# Editing a minibinder against an acetyltransferase domain protein

The target is an acetyltransferase domain protein from Pseudomonadota.

Target sequence: MNQLQTRHAELSDIPSIEALIEYSVTELMMREYSDEQRRLSIGALFGVDRKLIEDRTYFVVESDGVIAGCGGWSFRRKAFGGEAVANREAGCLDPATEAAHIRAFYVHPQFARLGIATLLMKTSETAARERGFTRLQLTATLTGQHFYAKYGFQARERLDFLLPGDVRFPLVEMEFVCAEAERGGEPA

Starting binder: DIARPFKILIRSMAFRSLAAETGNLEELLEAAKEILKEVEASGSDSKESAKKYYKKFAKKMKKILIDGGNATEEQINQLVAIVRTIFGLPN

Computed backbone of the complex, before any changes:
Amino acid sequence: MNQLQTRHAELSDIPSIEALIEYSVTELMMREYSDEQRRLSIGALFGVDRKLIEDRTYFVVESDGVIAGCGGWSFRRKAFGGEAVANREAGCLDPATEAAHIRAFYVHPQFARLGIATLLMKTSETAARERGFTRLQLTATLTGQHFYAKYGFQARERLDFLLPGDVRFPLVEMEFVCAEAERGGEPA
Amino acid sequence: DIARPFKILIRSMAFRSLAAETGNLEELLEAAKEILKEVEASGSDSKESAKKYYKKFAKKMKKILIDGGNATEEQINQLVAIVRTIFGLPN
């Protein structure tokens, strides 16, 4: 009876998404990260990025009207400077030479193992390809690394994100090359 | 485990922050903790029981927010949305 529907996230979803992030990080990451790491990461590493919602590149998956997961992607290069922010060409990734960034995937603990992360990834990949990207990159948690590897991402490099109090949070950079056969011909 | 959503709610910074903006944080937390005790004492783990306790909390929460007099309709709707999200219930 559960029917999955994907839609763009709206700003009005932010309180619900924040609660989902807290629940997801607290409950789904216990095997890889300590309680201290998980507590400190909420707000510092994990949180809602309003820019993704405003860019229309953030999605929500609903199961019978319940927010069961969220995630999306970005075409933007990180930019600093409050006064010089008007340079949009310097702020966007070049689809011909750069990878789109997969961002901010979270699954509700009660809806785990229903293919929600796969649906969010396929939605994000499709949108990125429509904008001309042929490569995706992301920074995975150790918890999510297996999912991304199974989807076809390859690990590149480990890094530590530095949380308050010099607490380290290990992450893995990963990359994916989109299938050209789907863009130019029939599948095998 | 029908107690788990109440445990998450009590510690949720999203819930606590918005509840505090209404001036009702302590009463809302006490209501949630009281129901958590009922849940733990009941020994029930059915989804029908989970909906019953959610409805009990939602009713208490709305009364607290209305009696407190400072919560806007938007803040009440947002608090309800947070709770429904944590409990995995439709809006």

Every structure and every effect of an edit described here comes from computational prediction, not measurement.

## Trial 1: Glu26Asp

Binder Glu26, in helix 3, has no stable contact with the target. The binder with Glu26Asp is predicted to be comparable to the running best, here the starting design. Asp26 keeps the negative charge and makes no stable contact either, which probably explains the indifference. The edit is not kept.

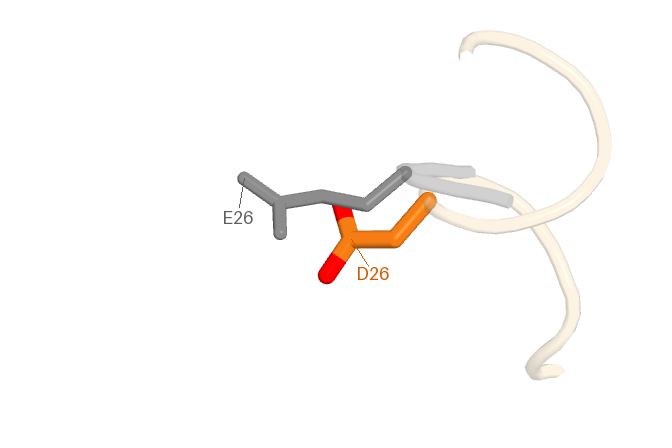
Glu26Asp, with the old side chain gray and the new one orange; target residues, blue in close-ups, are too distant to appear. Only one of the repeated predictions is pictured each time, with dashes for its possible hydrogen bonds; the text follows the consensus of the predictions, so the two can differ.

## Trial 2: Pro5Ile, Ala14Arg and Ile82Leu

Binder Pro5 (helix 1) grazes target Tyr23 and Gln110, and Ile82 (helix 5) rests on target Pro15. Binder Ala14 (helix 2) sits against target Glu18 and Ala19, with a backbone hydrogen bond to Glu22. The predicted consequence of editing all three is greatly weakened binding, so they are dropped.

The variant cannot be placed reliably on the target. Arginine may be too large for alanine's spot, despite the nearby acids, but no edit is isolated.

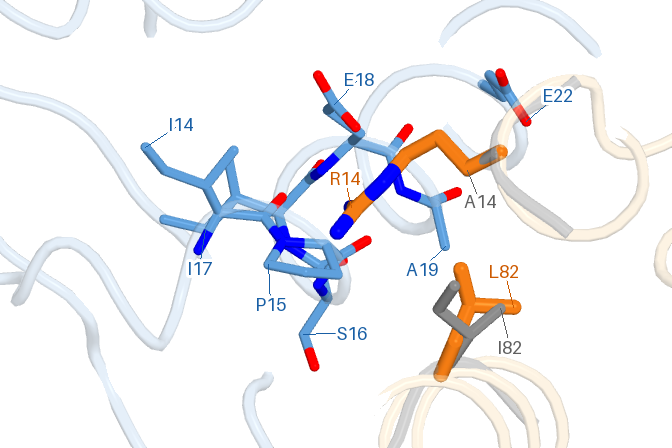
Ala14Arg and Ile82Leu laid onto the earlier pose, near target Pro15, Glu18, Ala19 and Glu22.

## Trial 3: Asn91Ser

Asn91, the binder's last residue, only brushes target Gly65. The computed verdict on Asn91Ser is neutral, and asparagine stays. The shorter serine has no lasting contact, suggesting that the original touch matters little.

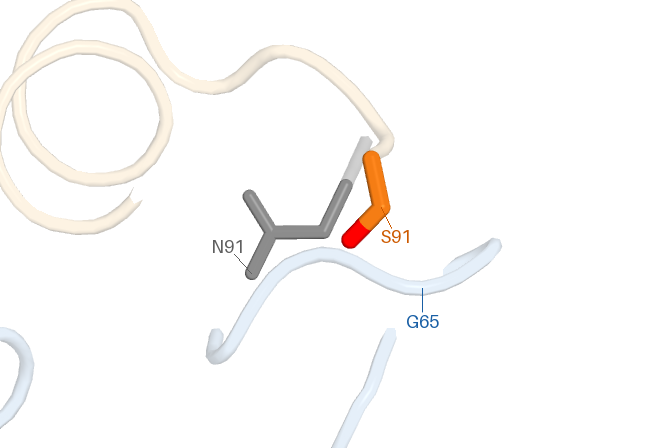
Asn91Ser beside target Gly65.

## Trial 4: Ser12His, Ala14Asn and Asn91Leu

Binder Ser12, in the loop before helix 2, hydrogen-bonds to target Glu22, as does the backbone of Ala14. Binder Asn91 skims target Gly65. Against the target, the triple variant is predicted to perform far worse than the running best and is discarded.

No trustworthy binding position emerges. Two edits add bulk around target Glu22 and could disrupt its hydrogen bonds, though their effects cannot be separated.

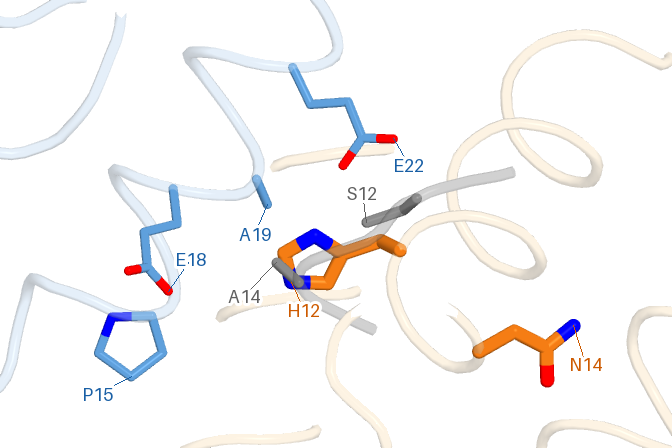
Ser12His and Ala14Asn with target Pro15, Glu18, Ala19 and Glu22.

## Trial 5: Ser12Arg

This edit changes only binder Ser12, the hydrogen-bond partner of target Glu22. The binder with Ser12Arg is a much weaker predicted hit than the running best, so serine stays.

The complex has no dependable arrangement. Arginine can pair with glutamate in principle, but this loop probably sits so close to the target that a short hydroxyl side chain fits where a long one cannot.

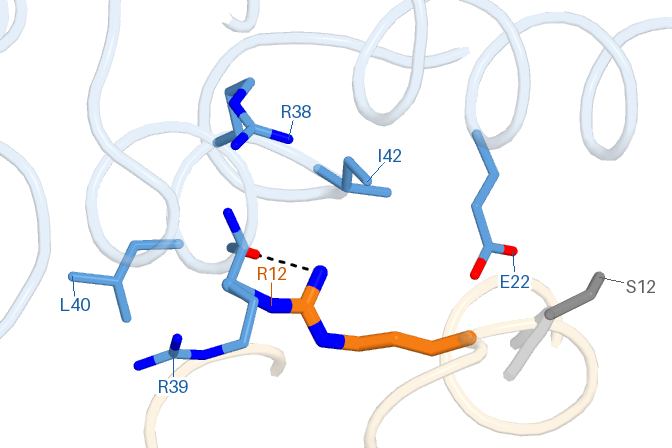
Ser12Arg with target Glu22, Arg38, Arg39, Leu40 and Ile42.

## Trial 6: Ser17Lys

Binder Ser17, in helix 2, has no regular partner on the target. The predicted consequence of Ser17Lys is strengthened binding, making this the running best.

Lys17 has no regular partner either, so contacts do not explain the gain. Lysine might favor the helix or complement the acidic target surface from a distance.

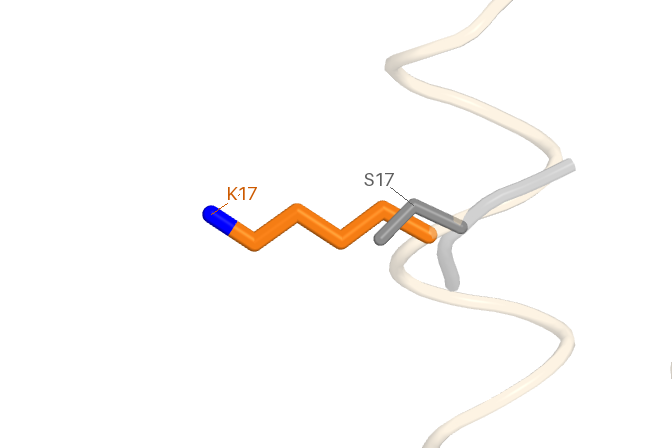
Ser17Lys, with no target residue near enough to draw.

## Trial 7: Ala14Met

Binder Ala14 nestles against target Glu18 and Ala19 while its backbone bonds to Glu22. The modelled verdict on Ala14Met is a large loss, and alanine stays.

Met14 retains the hydrogen bond and the Glu18 contact but loses Ala19. The site likely has room only for something small, which also fits the arginine and asparagine variants.

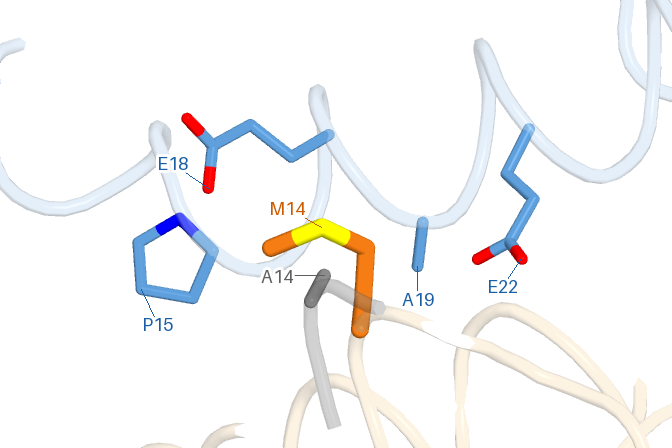
Ala14Met among target Pro15, Glu18, Ala19 and Glu22.

## Trial 8: Pro90Val

Pro90, in the binder's tail, lightly touches target Asp64 and Val66 in the running best. The Pro90Val variant is expected to perform worse and is dropped.

Val90 grazes only target Val66. With contacts this faint, proline's value may lie in restraining the tail's backbone.

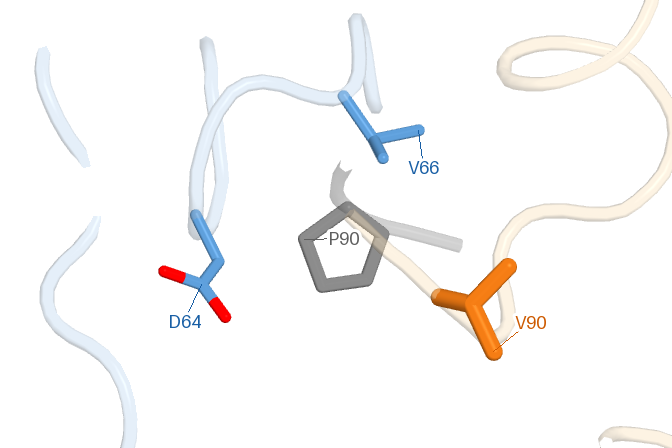
Pro90Val near target Asp64 and Val66.

## Trial 9: Ala81Thr

Binder Ala81, in helix 5, just reaches target Ser16. The binder with Ala81Thr is a weaker predicted hit than the running best and is set aside.

Thr81 makes the same faint contact, but binder Thr85 loses its packing against target Leu20. Threonine branches close to the backbone and suits helices less well than alanine, so it may disturb the next turn.

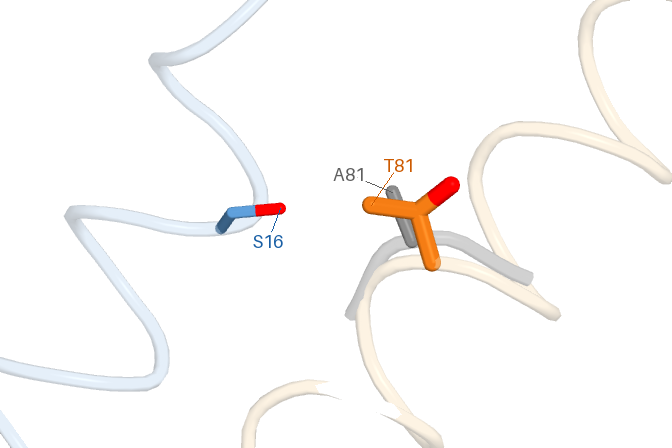
Ala81Thr beside target Ser16.

## Trial 10: Ile8Leu

Binder Ile8, in helix 1, lies across target Tyr23, Thr26 and Glu27. The computed consequence of Ile8Leu is weakened binding, so isoleucine stays.

Leu8 holds only Tyr23. The two side chains are the same size and both hydrophobic, so shape and coverage of this patch probably make the difference.

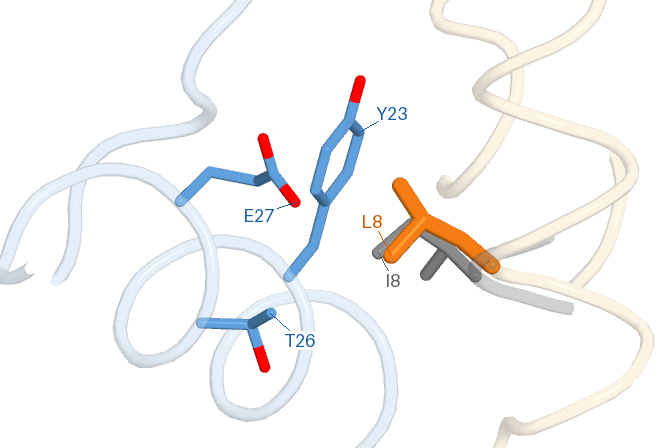
Ile8Leu with target Tyr23, Thr26 and Glu27.

## Trial 11: Gln78Trp, Ile82Trp and Thr85Ile

Along binder helix 5, Gln78 brushes target Ser12 and Pro15, and Ile82 leans on Pro15. Binder Thr85 meets target Ser16 and Leu20, with a backbone hydrogen bond to His108. The predicted verdict on the three edits is a large loss, and none is kept.

Trp78 now contacts target Pro15 and Glu18, Trp82 contacts Ala19 and Glu22, and Ile85 adds Ala19. Binder Ala81 also gains target Pro15, but binder Ala14 loses both its packing and its hydrogen bond. The bulkier helix seems to crowd out helix 2, a cost the new contacts apparently cannot repay.

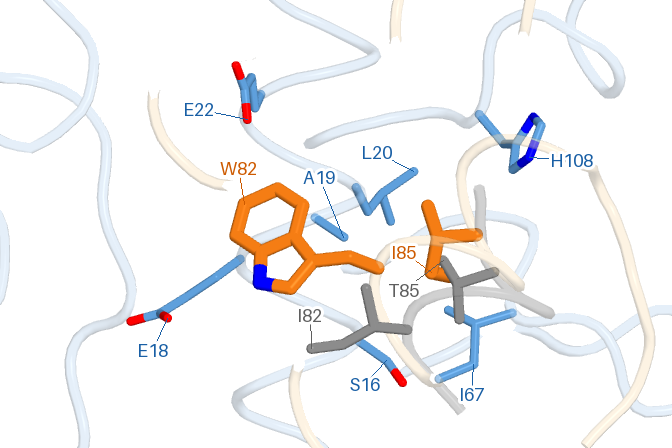
Thr85Ile and Ile82Trp with target residues including Ala19, Leu20, Glu22 and His108.

## Trial 12: Pro5Leu

In the running best, binder Pro5 in helix 1 only skims target Gln110. The Pro5Leu variant is predicted to perform better and becomes the running best, with Lys17 retained.

Leu5 settles against target Tyr23. Covering that aromatic ring with a hydrophobic side chain plausibly helps, and removing proline may also steady the helix.

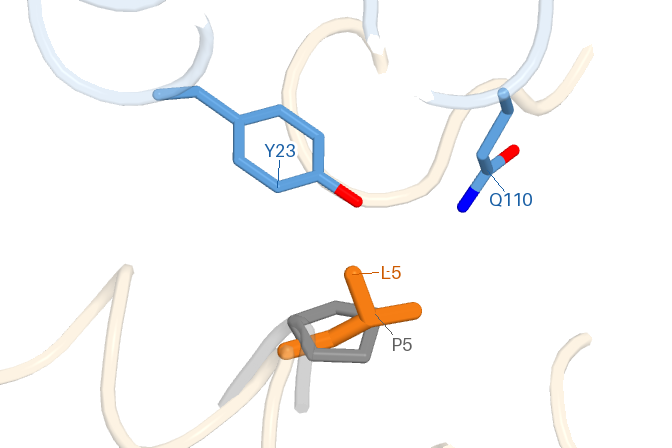
Pro5Leu with target Tyr23 and Gln110.

## Trial 13: Ile8Phe, Thr85Val and Phe87Ile

Binder Ile8 currently contacts target Tyr23 and Glu27. In binder helix 5, Thr85 meets target Leu20 and bonds through its backbone to His108, while Phe87 grazes target Gln110. The binder with all three edits is a stronger predicted hit and takes over as the running best.

Phe8 spans target Glu22, Tyr23 and Thr26, Val85 adds target Ala19, and Ile87 has no stable contact. Elsewhere, binder Leu18 gains target Pro15, and binder Gln78 and Arg84 hydrogen-bond to the backbones of target Ser12 and Asp64, respectively. Better nonpolar packing is a plausible cause, but this trial cannot credit any single edit.

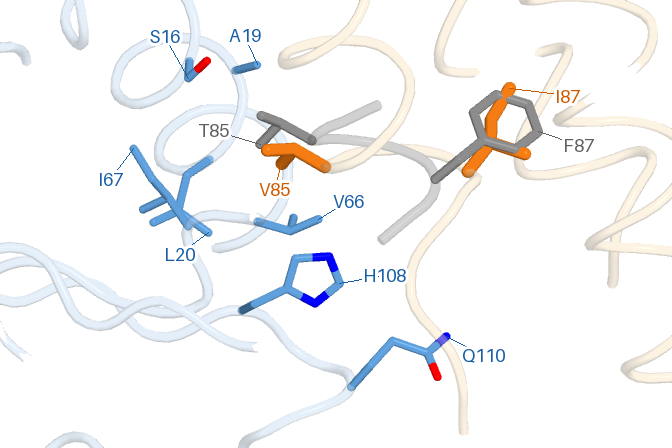
Thr85Val and Phe87Ile with target residues including Ala19, Leu20, His108 and Gln110.

## Trial 14: Leu89Val

Leu89, in the binder's tail, makes glancing contact with target Val66. The expected consequence of Leu89Val is roughly preserved binding, and leucine stays. The shorter valine loses that touch, which appears dispensable.

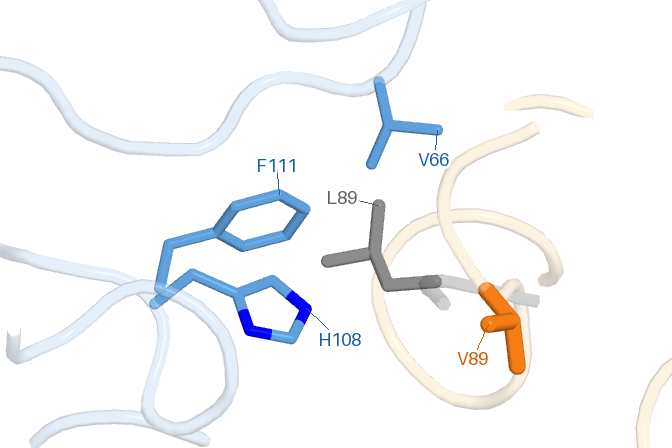
Leu89Val near target Val66, His108 and Phe111.

## Trial 15: Phe8Ile, Met13Lys and Leu89Ile

Binder Phe8 covers target Glu22, Tyr23 and Thr26. Met13, opening binder helix 2, bonds through its backbone to target Glu22, and Leu89 brushes target Val66. The computed verdict on this combination is a loss, so it is dropped.

Ile8 returns to target Tyr23 and Glu27, Lys13 keeps the backbone bond, and Ile89 has no lasting contact. Losing the aromatic ring may be responsible, although the other edits could contribute.

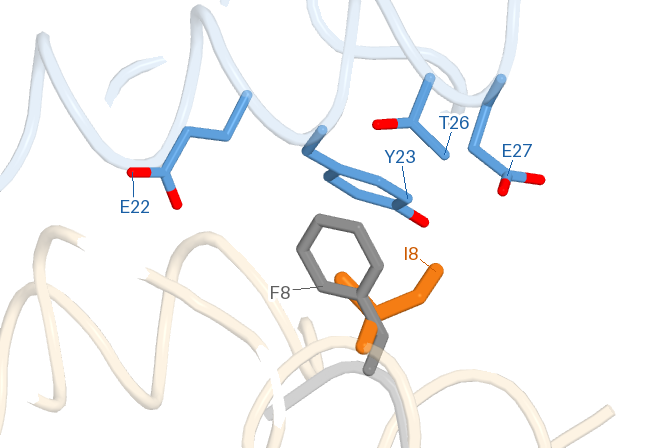
Phe8Ile with target Glu22, Tyr23, Thr26 and Glu27.

## Trial 16: Val85Thr

Binder Val85 rests on target Ala19 and Leu20, its backbone bonded to His108. The Val85Thr variant is predicted to perform worse than the running best, so valine stays.

Thr85 keeps those contacts, but binder Leu18 loses target Pro15. This reversal isolates valine's benefit: threonine has a similar shape with a hydroxyl in place of a methyl, probably a poorer match for this nonpolar patch.

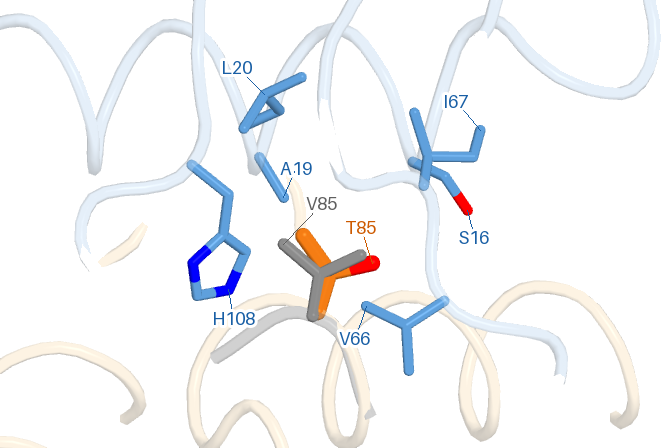
Val85Thr with target residues including Ser16, Ala19, Leu20 and His108.

## What this target wants from a binder

The best design overall comes from trial 13. It carries Pro5Leu, Ile8Phe, Ser17Lys, Thr85Val and Phe87Ile, and is predicted to be far better than the start, with a confidently modelled interface.

Final binder: DIARLFKFLIRSMAFRKLAAETGNLEELLEAAKEILKEVEASGSDSKESAKKYYKKFAKKMKKILIDGGNATEEQINQLVAIVRVIIGLPN

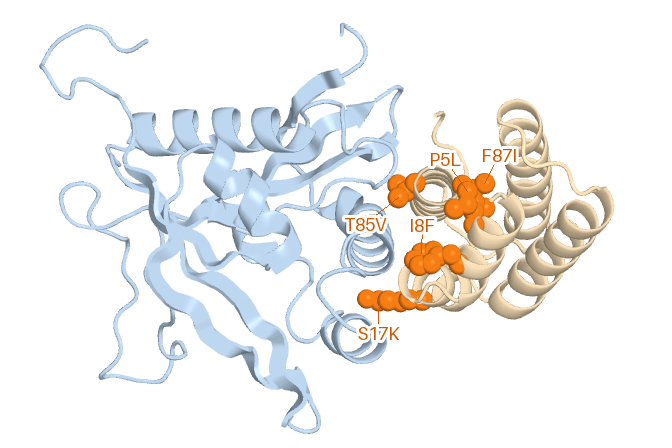
The final complex, with the target pale blue, the binder pale orange and side chains that differ from the start as orange spheres.

The predictions favor a close fit around target Glu22, which hydrogen-bonds to binder Ser12 and the backbones of Met13 and Ala14. Serine at 12 and alanine at 14 look essential, since every variant enlarging either fares far worse.

On either side, they favor hydrophobic side chains of suitable shape. Binder Leu5 and Phe8 cover target Tyr23, beside a salt bridge from binder Arg4 to target Glu27. Binder Leu18, Ile82, Val85 and Ile86 cover the strip formed by target Pro15, Ala19 and Leu20, while binder Gln78 and Arg84 add hydrogen bonds to the target's backbone. Lysine at binder position 17 helps without a stable contact.

The predictions argue against leucine at binder position 8, threonine at 81 or 85, valine at 90, and loading helix 5 with several bulky residues at once. Conservative edits at 26, 89 and 91 make little predicted difference.